# Editing a nanobody against a Synechococcus T5 Orf172 domain protein

The surface covered by this nanobody combined two helical stretches with neighbouring strand and loop residues, and mixed charged side chains with aliphatic ones. It belongs to a bacteriophage T5 Orf172 DNA-binding domain-containing protein from Synechococcus. Nothing was measured experimentally; all structures and binding effects were computed.

Target sequence: MDLNGILLSPQLIKDHLQELMKPGKPYKREELIDLVKERHLQAGGILAQASIISQFKKGLQMMKNNGDIENPLPRYWRIPPNELIEEPAEHEDEPVKEPAEPKVELTVGDGAEKVYGWYYPAYRKLSISEGKNRFPIKVGCTTRNAEQRVQESCGTAPEQPVLGFVAHVDESAIWERFIHSSLTLDGWKRYNSNGNEWFDTSLEELHKIVSLKLAEIERAKKARIADSPPSDNDG

Starting nanobody: QVQLVESGGGLVQAGGSLRLSCAASGFTGPISFMAWYRQAPGKEREWVAAIDTPLDVAKYADSVKGRFTISRDNAKNTVYLQMNSLKPEDTAVYYCYVSSLGDYWGQGTQVTVSA

Predicted complex (target, then binder):
Amino acid sequence: MDLNGILLSPQLIKDHLQELMKPGKPYKREELIDLVKERHLQAGGILAQASIISQFKKGLQMMKNNGDIENPLPRYWRIPPNELIEEPAEHEDEPVKEPAEPKVELTVGDGAEKVYGWYYPAYRKLSISEGKNRFPIKVGCTTRNAEQRVQESCGTAPEQPVLGFVAHVDESAIWERFIHSSLTLDGWKRYNSNGNEWFDTSLEELHKIVSLKLAEIERAKKARIADSPPSDNDG
Amino acid sequence: QVQLVESGGGLVQAGGSLRLSCAASGFTGPISFMAWYRQAPGKEREWVAAIDTPLDVAKYADSVKGRFTISRDNAKNTVYLQMNSLKPEDTAVYYCYVSSLGDYWGQGTQVTVSA
């Protein structure tokens, strides 16, 4: 891609680092600066001389806010495979709406609203230790960003939640009730948890429930179209 | 088309070793959970070992801890079960299980451990 005349920015530094760094390999900051400069200039971009170190520190800090990069004193940096949060405070044109979705383990559908499943890794590990592919997953819905909704829900819990499943659907509240009822009828609802939205399930089962119902809905739509009288053209 | 191809079973004397392989192909979604189960004649199928890819965690049934090791080759989507210090009670058909966008089972491979 041609960056013709584009000034290096913290977001572009993040993008370059995600392409340049191999997961799990430590890099010195000075090495990363050189690699990013070379890649940016070769793509036709430009550098503001006085701001390169400052912009690089901003880019690294954006990536560090996800919690897996040590503070700069060790001088070694290691990129996670996952997404980074932008810096919205300085630009009004950063409508941090739907575009900052984290990479979830499973997704399905193309609707405007979301049903999601999230879990705590400690409970997933416990289930694996018992030979189970099912673990406690909380199933909710939202018309907004699912990652933000999950963070609002977890409070001061001692472990970060993981957003494992997102279904993009219309009528998310109806879909949530459908999933809850399906899991409850199959005997997977947890009754000894705080709240009514915890189920012993898997991300794959959630995906299957939604996928099968979406396919059924499409088949029913095709059947209704096929039963409609054909358009009568003068012919 | 999803396929699980198991190999590595056979006959071995007690105290010996075998390595089972399960090559997974044709999956369109991420593979999150891979496991080995076994079933002896007249008994229920039982879990042996599992590996959870997102958490990078391997776990074992008590009856095989310290003797069996589950591992994965990420490049080949292949899971292995290294079985050491085999006992006659390990005799069973061993099944590979993969969770992805569905539940998938291999056809099984026989392991027979003679006294």

Numbering runs sequentially along each chain, without an antibody scheme. Each variant was made from and compared with the best design so far, called the reference.

## D52S

The CDR2 edit D52S was predicted to bind worse than the starting design. Neither molecule could be placed reliably on the target, so contacts offered no explanation. D52 stayed.

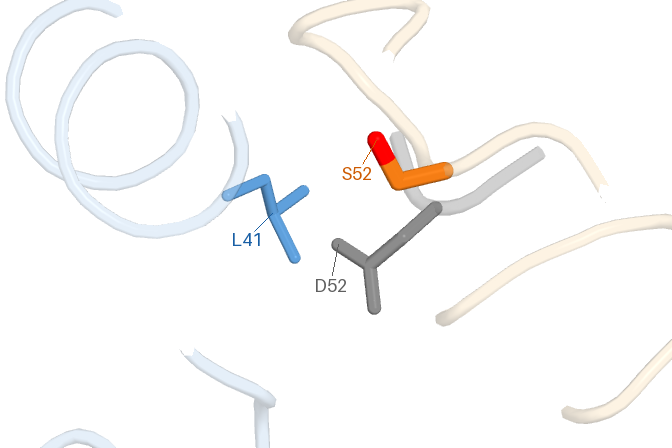
D52S with target L41, the old binder laid onto the new pose; close-ups show the old side chain in gray, the new in orange and target residues in blue. Throughout, dashed lines are the polar contacts of just the one model drawn; the discussion ignores those that don't recur across predictions.

## P54R and D103E

Together, P54R in CDR2 and D103E in CDR3 were computed to be favorable, and the variant became the reference. A credible pose emerged, with binder R54 lying against target E105 and R124 and forming a salt bridge to E105. Binder E103 made no consistent contact. The new charge pair was the likelier cause, although the edits were not separated.

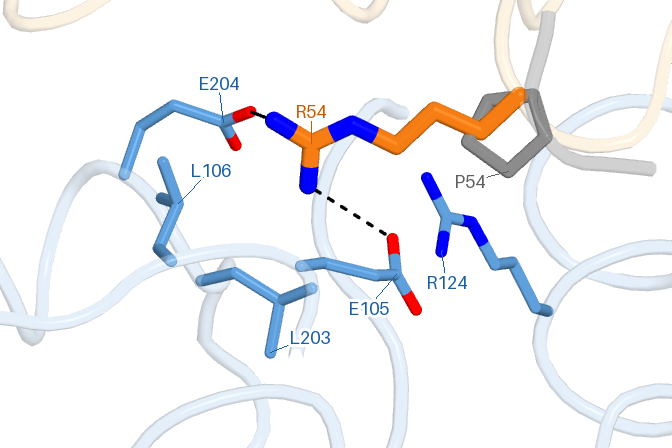
P54R with target E105, L106, R124, L203 and E204.

## G29L

With G29L in CDR1, the nanobody was predicted to bind far better. The glycine had made no lasting contact, whereas the leucine rested on target L106, E204 and H207. The pose shifted, and binder P30 lost its packing against target L106. Covering that patch with a hydrophobic side chain probably outweighed the loss. L29 was carried forward.

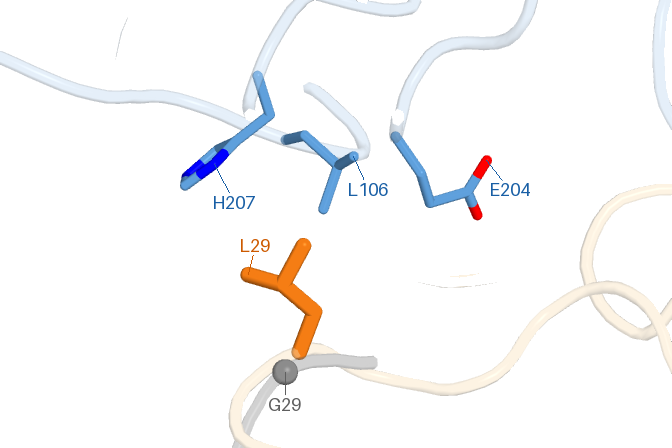
G29L with target L106, E204 and H207.

## V57Y

V57Y in CDR2 was computed to be strongly unfavorable. The valine had touched target K125; the tyrosine also reached I128, and the pose moved. The added contact did not explain the penalty, though accommodating the ring may have disturbed the fit elsewhere. The reference kept valine.

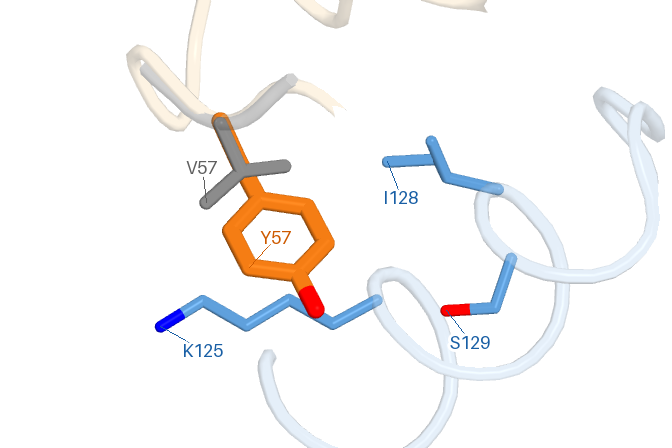
V57Y with target K125, I128 and S129, the old binder laid onto the new pose.

## K59G

The CDR2 variant K59G was predicted to bind better and became the reference. The lysine had leaned on target I128 and S129, which the glycine only grazed. As the pose shifted, binder Y37 also lost a hydrogen bond to the backbone of target G131. Lost contacts could hardly explain a gain, but removing a long, charged side chain may have let CDR2 settle more comfortably against the helix.

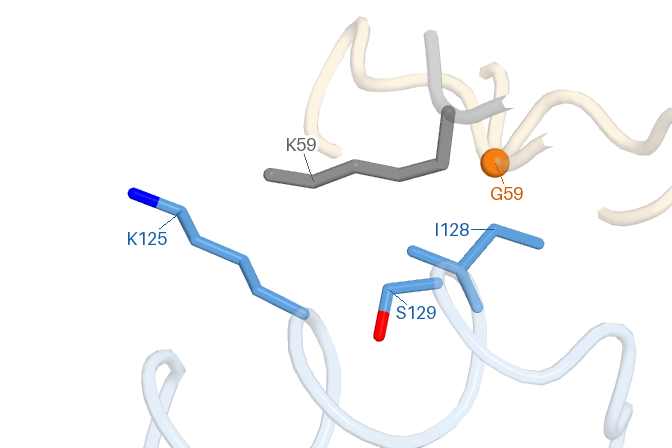
K59G with target K125, I128 and S129.

## P30V, S32G, F33D and G59D

Combining P30V, S32G and F33D in CDR1 with G59D in CDR2 gave far worse predicted binding, and all were discarded. No reliable pose remained. In the reference, S32 had hydrogen-bonded to target E204 and F33 had covered target I128, G131, K132 and N133, while binder P30 and G59 made only glancing contact. Losing the hydroxyl and swapping the ring for a carboxylate were plausible causes, but neither was isolated.

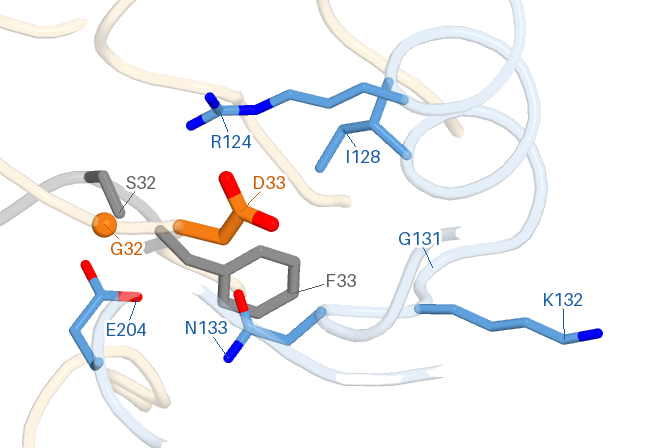
F33D and S32G with target R124, I128, G131, K132, N133 and E204, the variant laid onto the earlier pose.

## V57Y alongside G59

On the reference carrying G59, V57Y left predicted binding about the same and was not kept. Again the tyrosine added target I128 to the valine's contact with K125, and again the pose moved. The earlier penalty had therefore depended on binder K59, perhaps because lysine and tyrosine crowded the same stretch of target helix.

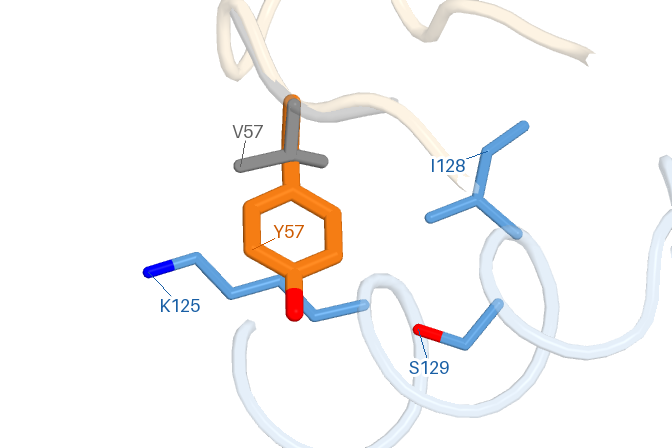
V57Y with target K125, I128 and S129.

## L29Y, F33Y, R54F and V57I

The set of L29Y and F33Y in CDR1 with R54F and V57I in CDR2 was computed to be highly unfavorable. Binder Y29 held target L106 but lost H207, and F54 touched target E105 without the salt bridge or the R124 contact. Binder L55 also came away from target K125. In return, Y33 hydrogen-bonded to the target's G131 backbone and I57 reached target I128. These gains apparently fell short, and the reference stood.

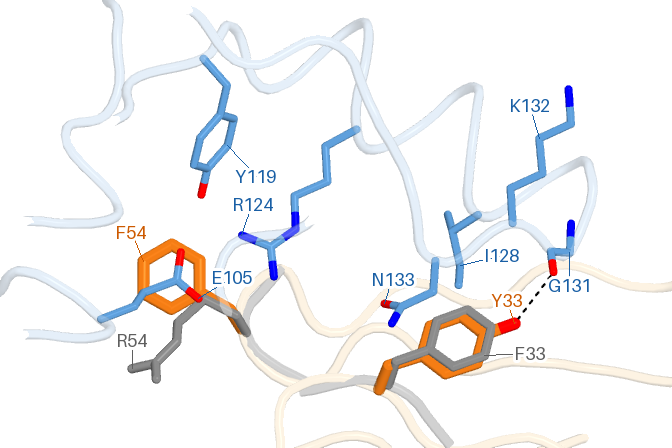
F33Y and R54F with target E105, Y119, R124, I128, G131, K132 and N133.

## S100R

S100R in CDR3 was predicted to bind much worse and was dropped. The serine had only brushed target E204, whereas the arginine lay against it and formed a salt bridge. The contacts did not account for the result; the cost of desolvating and ordering an arginine may have exceeded what the pair returned.

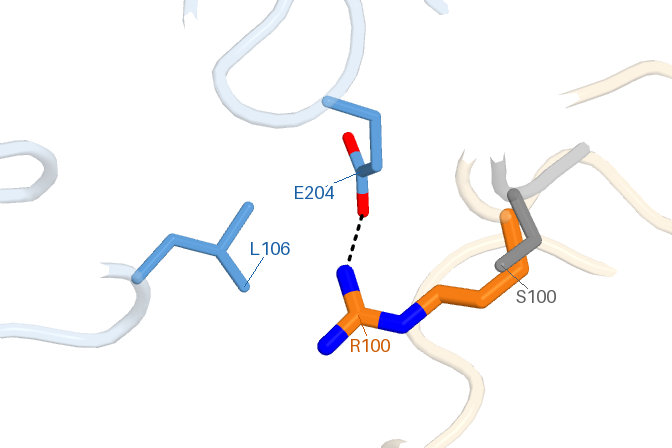
S100R with target L106 and E204, the old binder laid onto the new pose.

## D52S on the edited nanobody

Repeated on the current reference, D52S was computed to be strongly unfavorable. Here the CDR2 aspartate had formed a salt bridge with target R124 and touched I128; with serine, the model found no dependable pose. This single edit suggested that the charge pair anchored the loop, and D52 was retained.

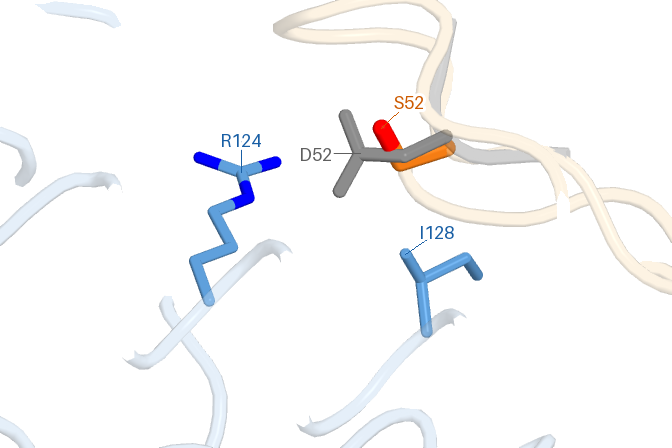
D52S with target R124 and I128, the variant laid onto the earlier pose.

## S32A, F33Y, A50G and S99N

Predicted binding was far worse with S32A and F33Y in CDR1, A50G in CDR2 and S99N in CDR3. Binder A32 lost the hydrogen bond to target E204, and N99 lost the one to target N133. Y33 no longer covered target G131 and K132, while G50 scarcely reached target I128, where alanine had packed. With the interface thinned in several places, no single edit could be blamed, and none was kept.

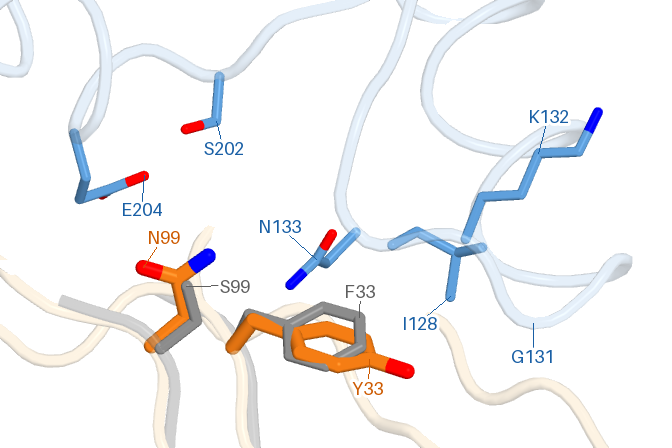
F33Y and S99N with target I128, G131, K132, N133, S202 and E204.

## L55R

The CDR2 edit L55R was computed to be very unfavorable. Leucine had rested against target R124 and K125, whose long side chains offer aliphatic surface. Arginine gained a salt bridge to target E105 and a hydrogen bond to Y119, but left K125 and brought its positive charge close to R124. Repulsion and lost packing probably dominated, and L55 stayed.

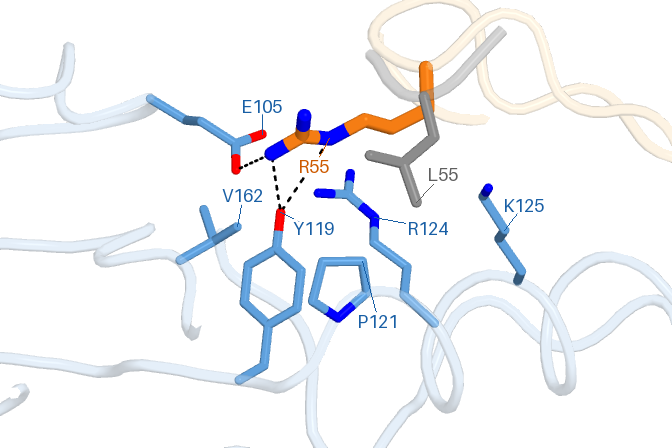
L55R with target E105, Y119, P121, R124, K125 and V162.

## R54F and G59K

A variant pairing R54F with G59K, both in CDR2, was predicted to bind worse and was set aside. F54 again lacked the salt bridge to target E105 and the contact with R124, and binder L55 again left target K125. K59 regained target I128 and S129, the bond from binder Y37 to target G131 returned, and binder S32 switched its hydrogen bond from target E204 to E105. Since G59K reversed a favorable edit, the decline could not be assigned to R54F alone.

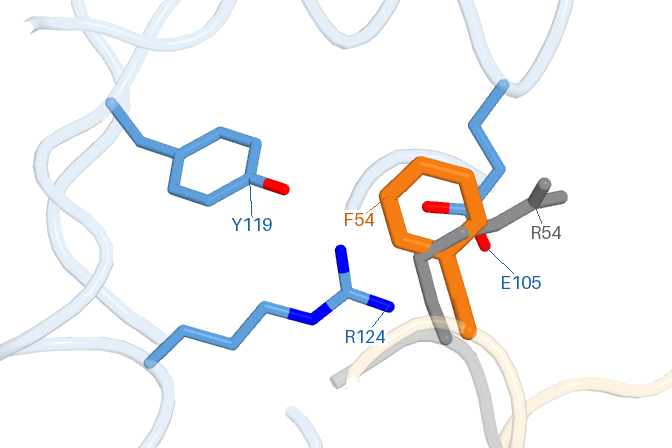
R54F with target E105, Y119 and R124.

## S99F

S99F in CDR3 was computed to be roughly neutral, so serine remained. Phenylalanine preserved the contact with target N133 but gave up the hydrogen bond. Packing by the ring may have compensated.

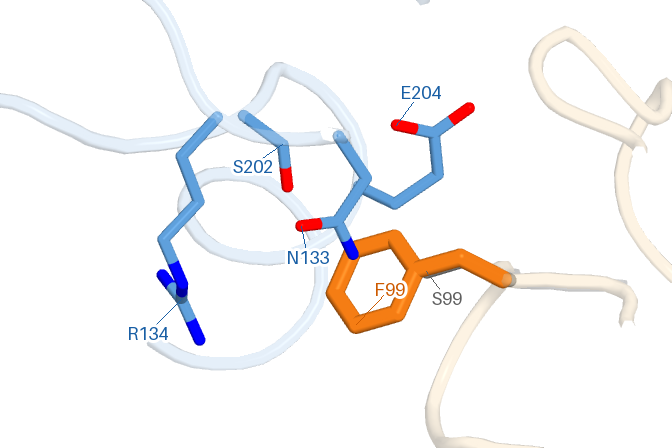
S99F with target N133, R134, S202 and E204.

## T53S, V57Y, A58T and L101W

With T53S, V57Y and A58T in CDR2 and L101W in CDR3, the nanobody was predicted to bind better, and all four edits were kept. Where L101 had touched only target K208, the tryptophan spread over H207, K208, S211 and L212, hydrogen-bonding to H207 and, through its backbone, to K208. Binder Y57 added target I128, T58 skimmed that residue, and position 53 still made no steady contact. Binder F33 lost target G131. The tryptophan seemed the likeliest contributor, given that V57Y alone had been neutral on this reference, but it was never tested separately.

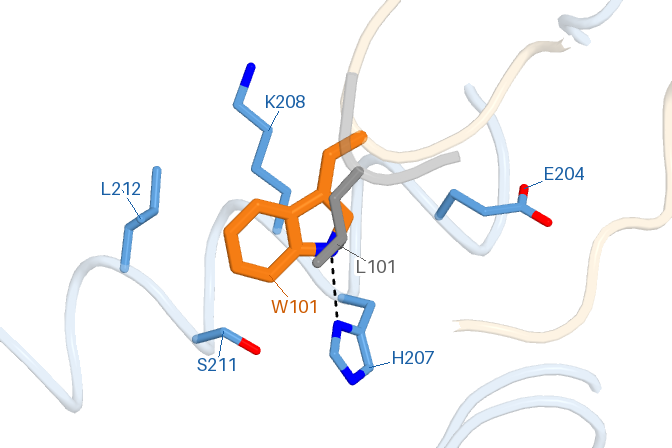
L101W with target E204, H207, K208, S211 and L212.

## The combined edits and what the target favored

That variant was the best overall. It had a confidently modelled interface and was predicted to bind far better than the start, carrying G29L, T53S, P54R, V57Y, A58T, K59G, L101W and D103E.

Final nanobody: QVQLVESGGGLVQAGGSLRLSCAASGFTLPISFMAWYRQAPGKEREWVAAIDSRLDYTGYADSVKGRFTISRDNAKNTVYLQMNSLKPEDTAVYYCYVSSWGEYWGQGTQVTVSA

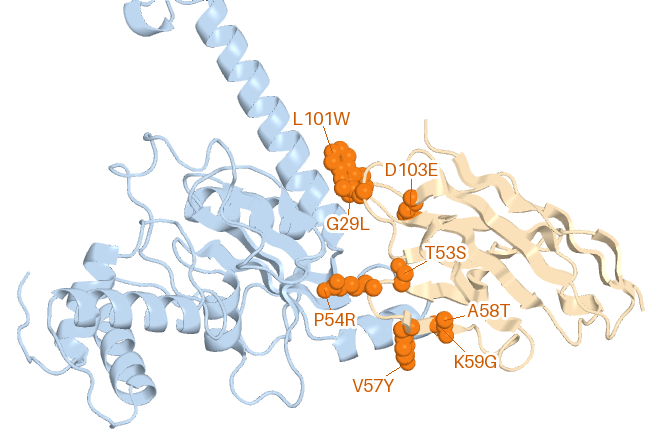
The final complex, with the target in pale blue, the binder in pale orange and side chains that differ from the start as orange spheres.

The predictions most clearly favored leucine at binder position 29 against target L106 and H207, aspartate at 52 paired with target R124, and leucine at 55 along target P121, R124 and K125. Glycine was preferred to lysine at binder position 59, and tyrosine at 57 was tolerated only with that glycine.

Grouped edits gave less direct support for tryptophan at binder position 101 on the target helix spanning H207 to L212, serine at 32 bonded to target E204, and phenylalanine at 33 over target K132 and N133. The same held for arginine at 54 beside target E105, although the final model showed packing there without the salt bridge. Framework W47 covered target S129 to G131 but was never varied, and binder position 99 accepted serine or phenylalanine.

The predictions disfavored removing the binder's carboxylate at 52, stripping several contacts around 32 and 33 at once, and placing arginine at 55 or 100, even though each of those arginines made a new salt bridge.